The target was a PRC-barrel domain-containing protein from Streptosporangiaceae.

Target sequence: MLPGRVLDVSALIDIAVAKTEYSRSIAAMCLFRGGGICIPATGLAAVLSISPISTQVELFELVTTPGVKIDDFTHGKVGEIAEILDGSRDITAGHVVWCARSTKWPILTDRGGELVQYDQHITIDPLP

Starting nanobody binder, numbered sequentially along its chain: QVQLVESGGGLVQAGGSLRLSCAASGRTSSINQMGWFRQAPGKERDIVAAITLRIGWTYYADSVKGRFTISRDNAKNTVYLQMNSLKPEDTAVYYCNAVEYVNGDNPYYESWGQGTQVTVSS

Structure prediction before any mutation:
């Protein structure tokens, strides 16, 4: 069973608008091999807030797919995410890094260089 | 229980084409993804291609990208693998695989077909 992926905001956009075929291809592999997909709720909200209806429909199709899990931003995670952030206000980065720690899955993202500054032990799957 | 039946294998010369089919029967409503693996003699079974049945997203191994195309017919519970520009290294037993997710988390189940031989001569 191959590892799943944690989807950062850039991967959600790539999936929803098919800007490349990479994110959809990786998602299909993860769902086929049983690894699964983790979507931080904060990143999902951020993408939905700037997305036209057609993009929102594609994101809805993704999140209702079996094997895809939305990771909620619960009070139980707040302390850990605050420690990850260490003064940064970038909540979506803190949450996606937290998800990568929890799952031990690579993060699919175009900002891997930024994310590893929060935790050098996370694994990045870079968008092309 | 899900049963998978492959067809379409055979002997073909290099540069030729074959189309594999995999028909699913039984309790098919819980199948979320289907795909193809292949196993050459003395080698491990490797993923070839996969498709998500509801939304149609596809994955291809690098060795087949551009030459093979996976597609689906949900009305017939069937997936296809169109194999073009075949090479001798594509010679293998090709297995259909179906993946079911129960409640999204676990347990997930997979089913395998019996395999169909593809032989590509030089």
């Amino acid at each position: 069973m191959l590892p799943g992926r944690v989807l950062d905001v850039s991967a959600l956009i790539d999936i929803a608008v098919a800007k490349t075929e990479y994110s959809r291809s990786i998602a299909a592999m993860c769902l086929f091999r049983g690894g699964g997909i983790c979507i931080p709720a904060t990143g999902l909200a951020a993408v939905l807030s700037i997305s036209p209806i057609s993009t929102q429909v594609e994101l809805f199709e993704l999140v209702t797919t079996p094997g895809v899990k939305i990771d909620d931003f619960t009070h139980g995670k707040v302390g850990e995410i605050a420690e990850i952030l260490d003064g940064s206000r970038d909540i979506t980065a803190g949450h996606v890094v937290w998800c990568a720690r929890s799952t031990k899955w690579p993060i699919l993202t175009d900002r891997g260089g930024e994310l590893v500054q929060y935790d050098q032990h996370i694994t990045i799957d870079p968008l092309p | 229980q899900v049963q998978l039946v492959e067809s379409g294998g055979g002997l073909v010369q290099a540069g030729g084409s074959l189309r594999l089919s995999c028909a699913a029967s039984g309790r098919t409503s819980s199948i979320n993804q289907m795909g193809w693996f292949r196993q050459a003699p003395g080698k491990e079974r490797d993923i070839v291609a996969a498709i998500t049945l509801r939304i149609g997203w596809t994955y291809y191994a690098d060795s087949v990208k551009g030459r093979f195309t996976i597609s689906r017919d949900n009305a017939k519970n069937t997936v296809y693998l169109q194999m073009n520009s075949l090479k001798p290294e594509d010679t293998a037993v090709y297995y259909c695989n179906a993946v079911e997710y129960v409640n999204g988390d676990n347990p997930y189940y997979e089913s395998w077909g019996q395999g169909t031989q593809v032989t590509v001569s030089s």

All structures and outcomes described here were computed, not measured.

## Candidate 1: Y101W/E110D

In the Y101W/E110D variant, predicted recognition of the target was better. In the binder's CDR3, Tyr101 had hydrogen-bonded to the target's Leu31 backbone and packed against its Leu31, Pro66 and Gly67. The broader ring of Trp101 kept these contacts and also reached target Gly36. Binder Glu110 had lacked a steady partner, whereas Asp110 formed a salt bridge with target Arg33. Either mutation could have helped, and both entered the running best.

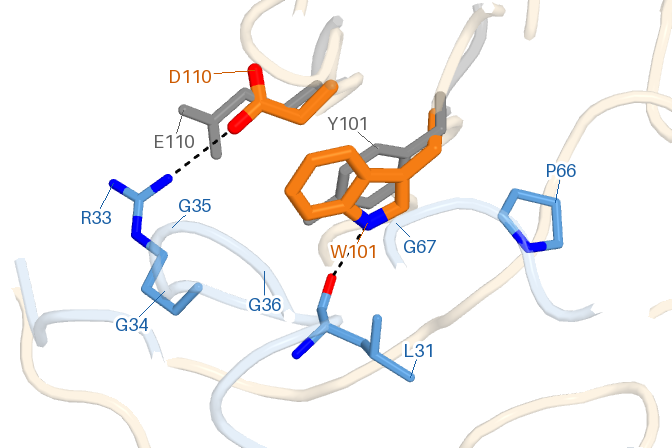
Y101W/E110D beside target Leu31, Arg33, Gly36 and Pro66, with old side chains gray, new ones orange and target residues blue. Here and below, any dashes link polar atoms that lie close in one sampled model; the text follows the consensus of the predictions, so the two can differ.

## Candidate 2: A50F/Y59Q

The A50F/Y59Q variant was expected to lose much of its affinity and was discarded. In the binder's CDR2, Ala50 had rested against target Phe32, and Tyr59 against target Ser25, Ala28 and Met29. No reliable pose emerged for the variant. Phenylalanine may have crowded Phe32, or polar glutamine may have been a poor substitute for an aromatic face.

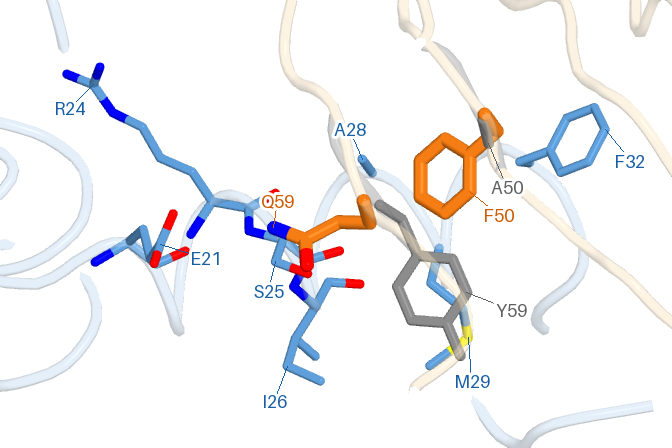
A50F/Y59Q laid onto the earlier design's pose, near target Ser25, Ala28, Met29 and Phe32.

## Candidate 3: R54Y/Y59M

The predicted effect of R54Y/Y59M was far weaker binding, so the running best stood. Binder Arg54 had grazed target Glu61 and Thr64, and in the starting design had formed a salt bridge with Glu61. The variant could not be placed confidently. Losing that positive charge may have mattered, as may losing the binder's Tyr59 ring again.

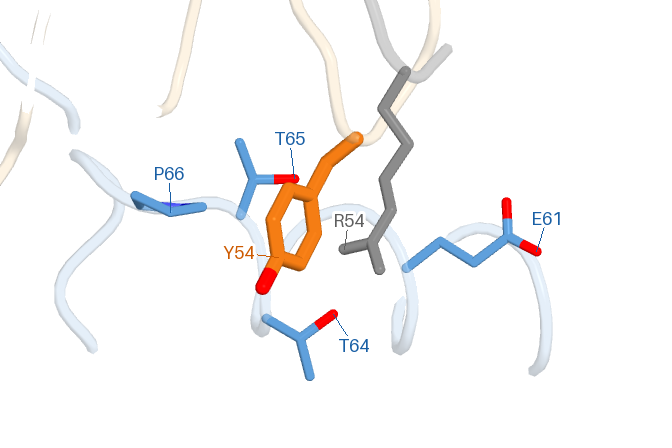
R54Y near target Glu61, Thr64, Thr65 and Pro66.

## Candidate 4: M34Y

The M34Y variant's modelled grip was far looser than before, and methionine was retained. Met34, in the binder's CDR1, had only brushed target Phe32, and the variant yielded no dependable complex. This side chain usually points into a nanobody's core, so tyrosine may have disturbed the fold beneath the binding surface.

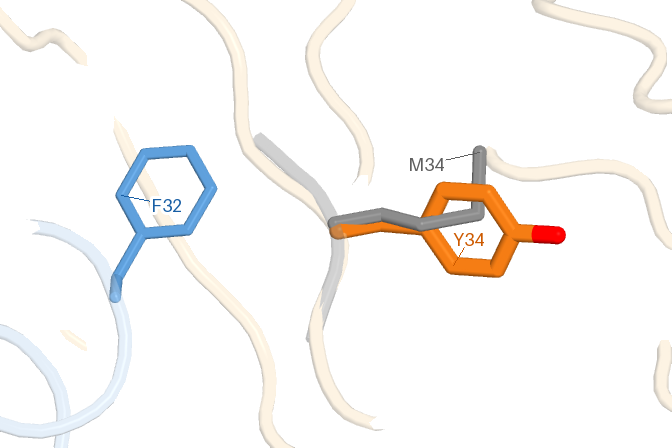
M34Y near target Phe32.

## Candidate 5: W101L

Relative to the running best, W101L was predicted to disfavor complex formation. Binder Leu101 still met target Pro66 but lost the hydrogen bond to the target's Leu31 backbone and the packing against its Leu31, Gly36 and Gly67. Tyrosine and tryptophan both offer a flat ring and a side-chain hydrogen-bond donor, and leucine's lack of these probably explained the decline. Trp101 stayed.

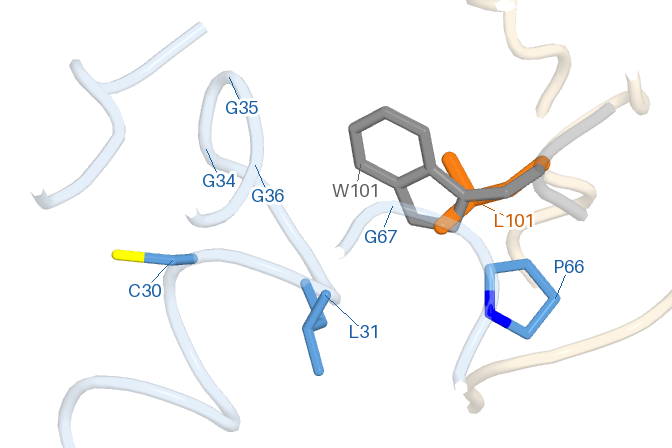
W101L beside target Leu31, Gly36, Pro66 and Gly67.

## Candidate 6: W57Y

In the W57Y variant, computed recognition of the target was far poorer, so tryptophan was kept. Trp57, in the binder's CDR2, had spanned target Ile15, Arg24, Ala27 and Leu62. With tyrosine, no convincing pose was found. Although the swap preserved an aromatic ring, the smaller, more polar side chain perhaps could not cover this largely hydrophobic patch.

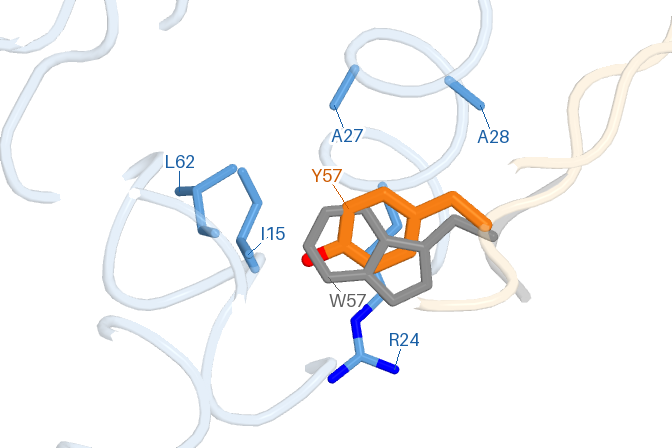
W57Y laid onto the earlier design's pose, near target Ile15, Arg24, Ala27 and Leu62.

## Candidate 7: Q33S

The Q33S variant was predicted to gain affinity and became the running best. Gln33, in the binder's CDR1, had leaned on target Leu31 and Phe32, while Ser33 met only Phe32. Since the contact shrank, the benefit may have come from relieving crowding, or from no longer holding a polar amide against hydrophobic side chains.

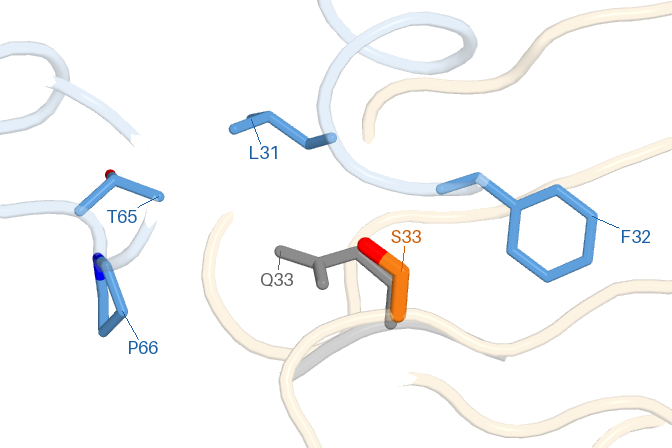
Q33S beside target Leu31 and Phe32.

## Candidate 8: I55L/N106F

The expected effect of I55L/N106F was stronger binding, and both mutations were carried forward. Binder Ile55 had scarcely reached target Glu61 and Thr65, but the differently branched Leu55 settled against them. In CDR3, Asn106 had made no lasting contact, whereas Phe106 lay against target Met1 and Gly35. Added packing at either site could have accounted for the gain.

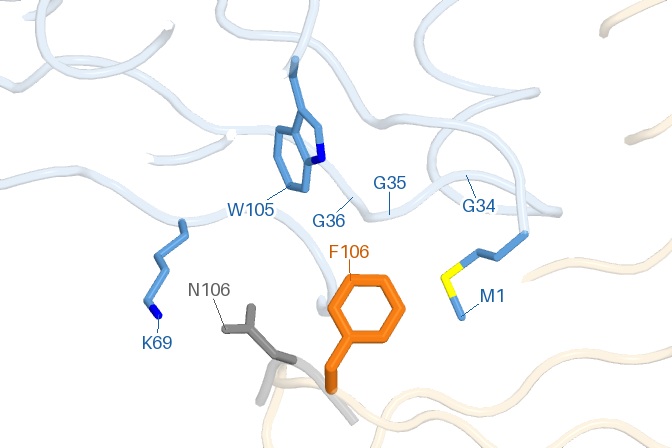
N106F near target Met1, Gly34, Gly35 and Gly36.

## Candidate 9: Y108T/D110E

The Y108T/D110E variant's predicted grip was about as tight as before, and the running best was unchanged. Binder Thr108 lost the tyrosine's contact with target Met1, although binder Pro107 now touched that residue. Binder Arg54 gained packing against target Thr64, while binder Phe106 left target Gly35. Glu110 preserved the salt bridge to target Arg33, suggesting that either acidic side chain could serve in this setting.

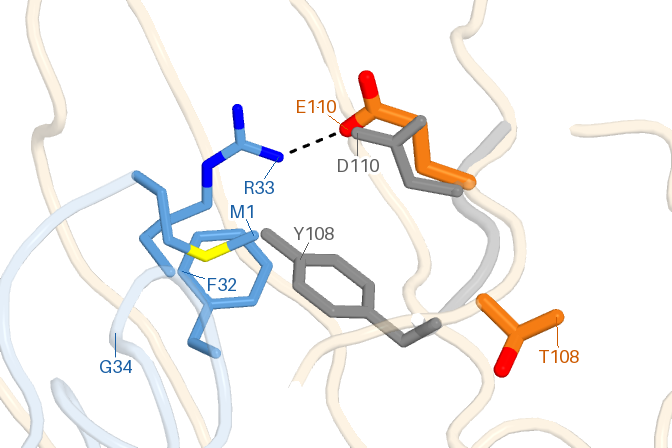
Y108T/D110E near target Met1 and Arg33.

## Candidate 10: S33M/M34L

Compared with the running best, S33M/M34L was computed to disfavor complex formation strongly and was set aside. Binder Met33 reached beyond target Phe32 to Ala28 and Leu31, while Leu34, like the methionine before it, only skimmed Phe32. Binder Tyr108 gained a hydrogen bond to target Arg33, but binder Thr52 lost target Leu31. Bulk at position 33 may have shifted the fit, though the change at 34 could also have contributed.

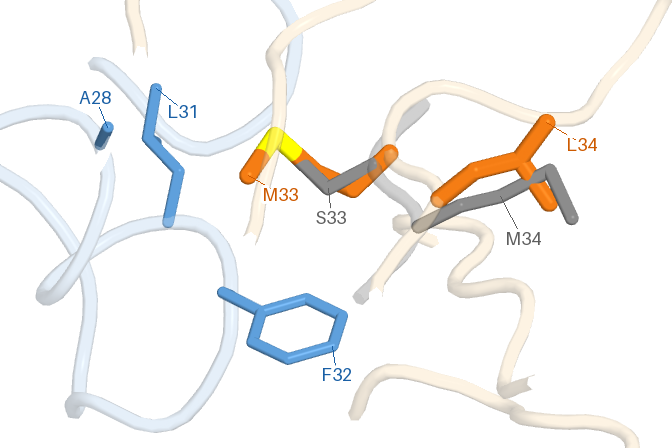
S33M/M34L beside target Ala28, Leu31 and Phe32.

## Candidate 11: T52H

With T52H, the binder was predicted to be a tighter partner, and it became the running best. In CDR2, Thr52 had contacted target Ala28 and Leu31, whereas His52 lay against target Leu31 and Thr65. Its ring may have bridged that helix and loop more effectively. However, binder Arg54 lost a hydrogen bond to target Thr64 and binder Leu55 left Thr65, so the contacts did not fully explain the gain.

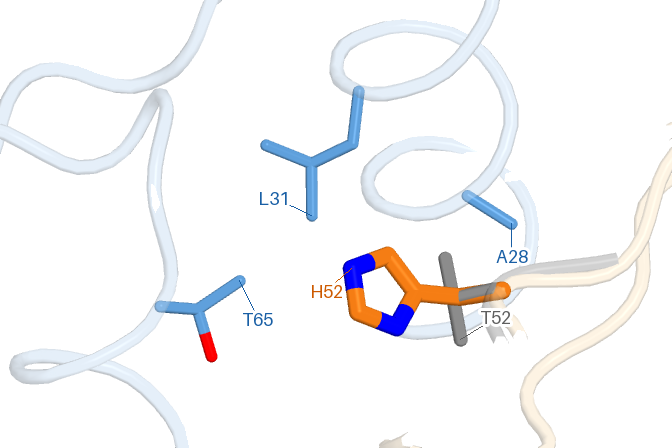
T52H beside target Ala28, Leu31 and Thr65.

## Candidate 12: N32F/D105E

In the N32F/D105E variant, predicted recognition was poorer, and neither mutation was kept. Binder Phe32 pressed against target Pro66, which Asn32 had only grazed, and binder Ser33 gained a hydrogen bond to the target's Leu31 backbone. Binder Asp105, however, had formed a salt bridge with target Lys69, and the longer Glu105 found no stable partner. That loss may have outweighed the new contacts.

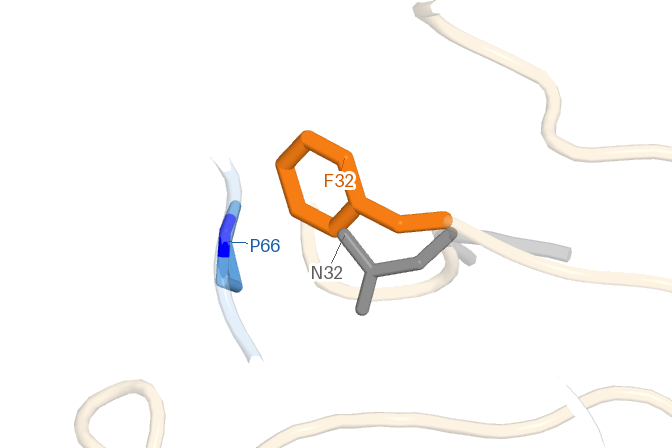
N32F beside target Pro66.

## Candidate 13: G35Y

The G35Y variant was expected to lose a great deal of affinity, so glycine remained. The binder's Gly35 had sat just within reach of target Phe32, and the variant had no trustworthy pose. Glycine has no side chain, and a tyrosine here probably filled space that the target's ring needed.

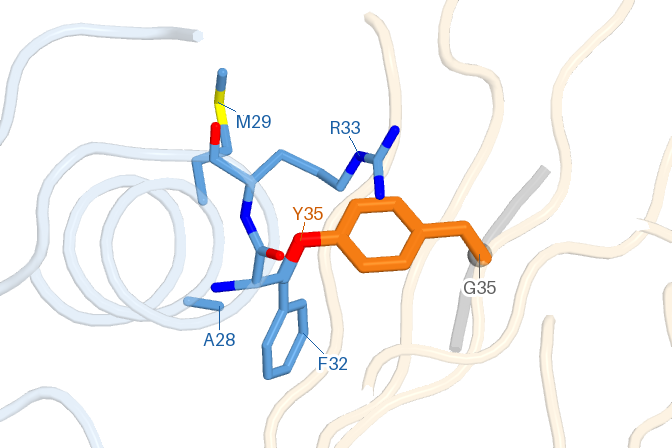
G35Y near target Ala28, Met29, Phe32 and Arg33.

## Candidate 14: H52R/D105W

The computed effect of H52R/D105W was much weaker binding, and the pair was dropped. Binder His52 had packed against target Leu31 and Thr65, and binder Asp105 had paired with target Lys69. The new complex was too uncertain to assign contacts. A long, charged arginine may have suited Leu31 poorly, and tryptophan could not supply the salt bridge, but their effects were not separated.

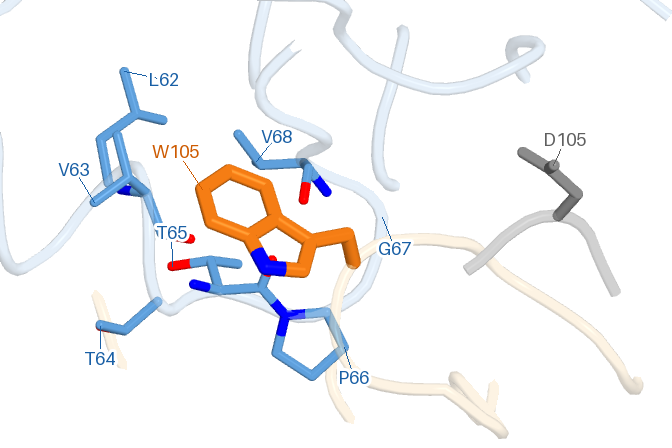
D105W laid onto the earlier design's pose, near target Thr64, Thr65, Pro66 and Gly67.

## Candidate 15: S33Y

The S33Y variant's modelled grip was much looser, leaving the running best in place. Binder Tyr33 added target Ala28 and Leu31 to serine's contact with Phe32, but binder His52 lost Leu31 and binder Trp101 lost target Gly36. The large ring seemed to displace neighboring contacts, consistent with serine also faring better than glutamine or the methionine-containing pair.

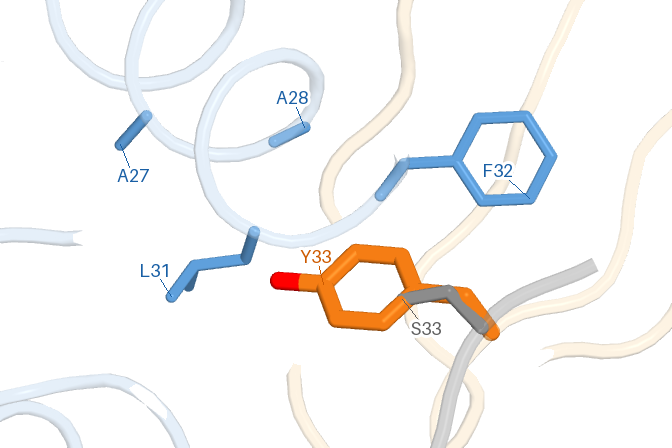
S33Y beside target Ala27, Ala28, Leu31 and Phe32.

## The overall best design

The best design was candidate 11, which carried Q33S/T52H/I55L/Y101W/N106F/E110D and was predicted to bind far better than the starting nanobody.

Final sequence: QVQLVESGGGLVQAGGSLRLSCAASGRTSSINSMGWFRQAPGKERDIVAAIHLRLGWTYYADSVKGRFTISRDNAKNTVYLQMNSLKPEDTAVYYCNAVEWVNGDFPYYDSWGQGTQVTVSS

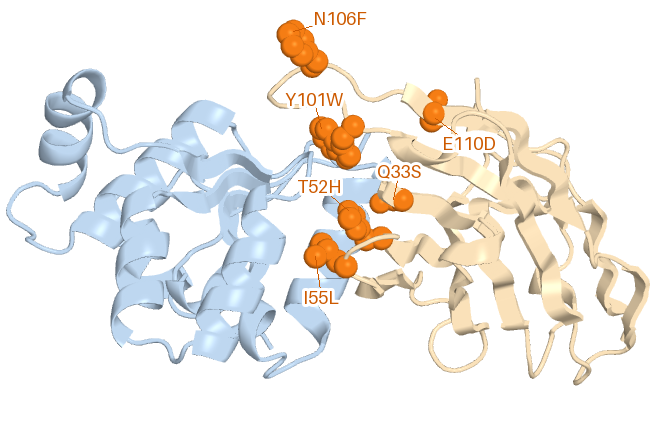
The whole final complex, with the target pale blue, the binder pale orange and side chains that differ from the start as orange spheres.

The predictions favored a binder that enclosed target Phe32 with Ser33, Phe37, Ile47, Ala50, Asn97 and Val99, with small residues at 33, 35 and probably 50 apparently leaving room for the ring. Large aromatics flanked this pocket: Trp57 covered the patch around target Ile15 and Leu62, and Trp101 combined loop packing with a hydrogen bond to the target's Leu31 backbone. Histidine suited binder position 52. Complementary charges completed the interface, pairing binder Arg54 with target Glu61, Asp105 with target Lys69, and an acid at 110 with target Arg33. Binder Leu55 and Phe106 were favored only as a pair, and Phe106 was not a steady contact in the final model.

The predictions argued against bulky rings at binder positions 33, 34 and 35, and against shrinking Trp57 or Trp101. Less certainly, because these mutations came in pairs, they also argued against enlarging Ala50 or replacing Arg54, Tyr59 or Asp105.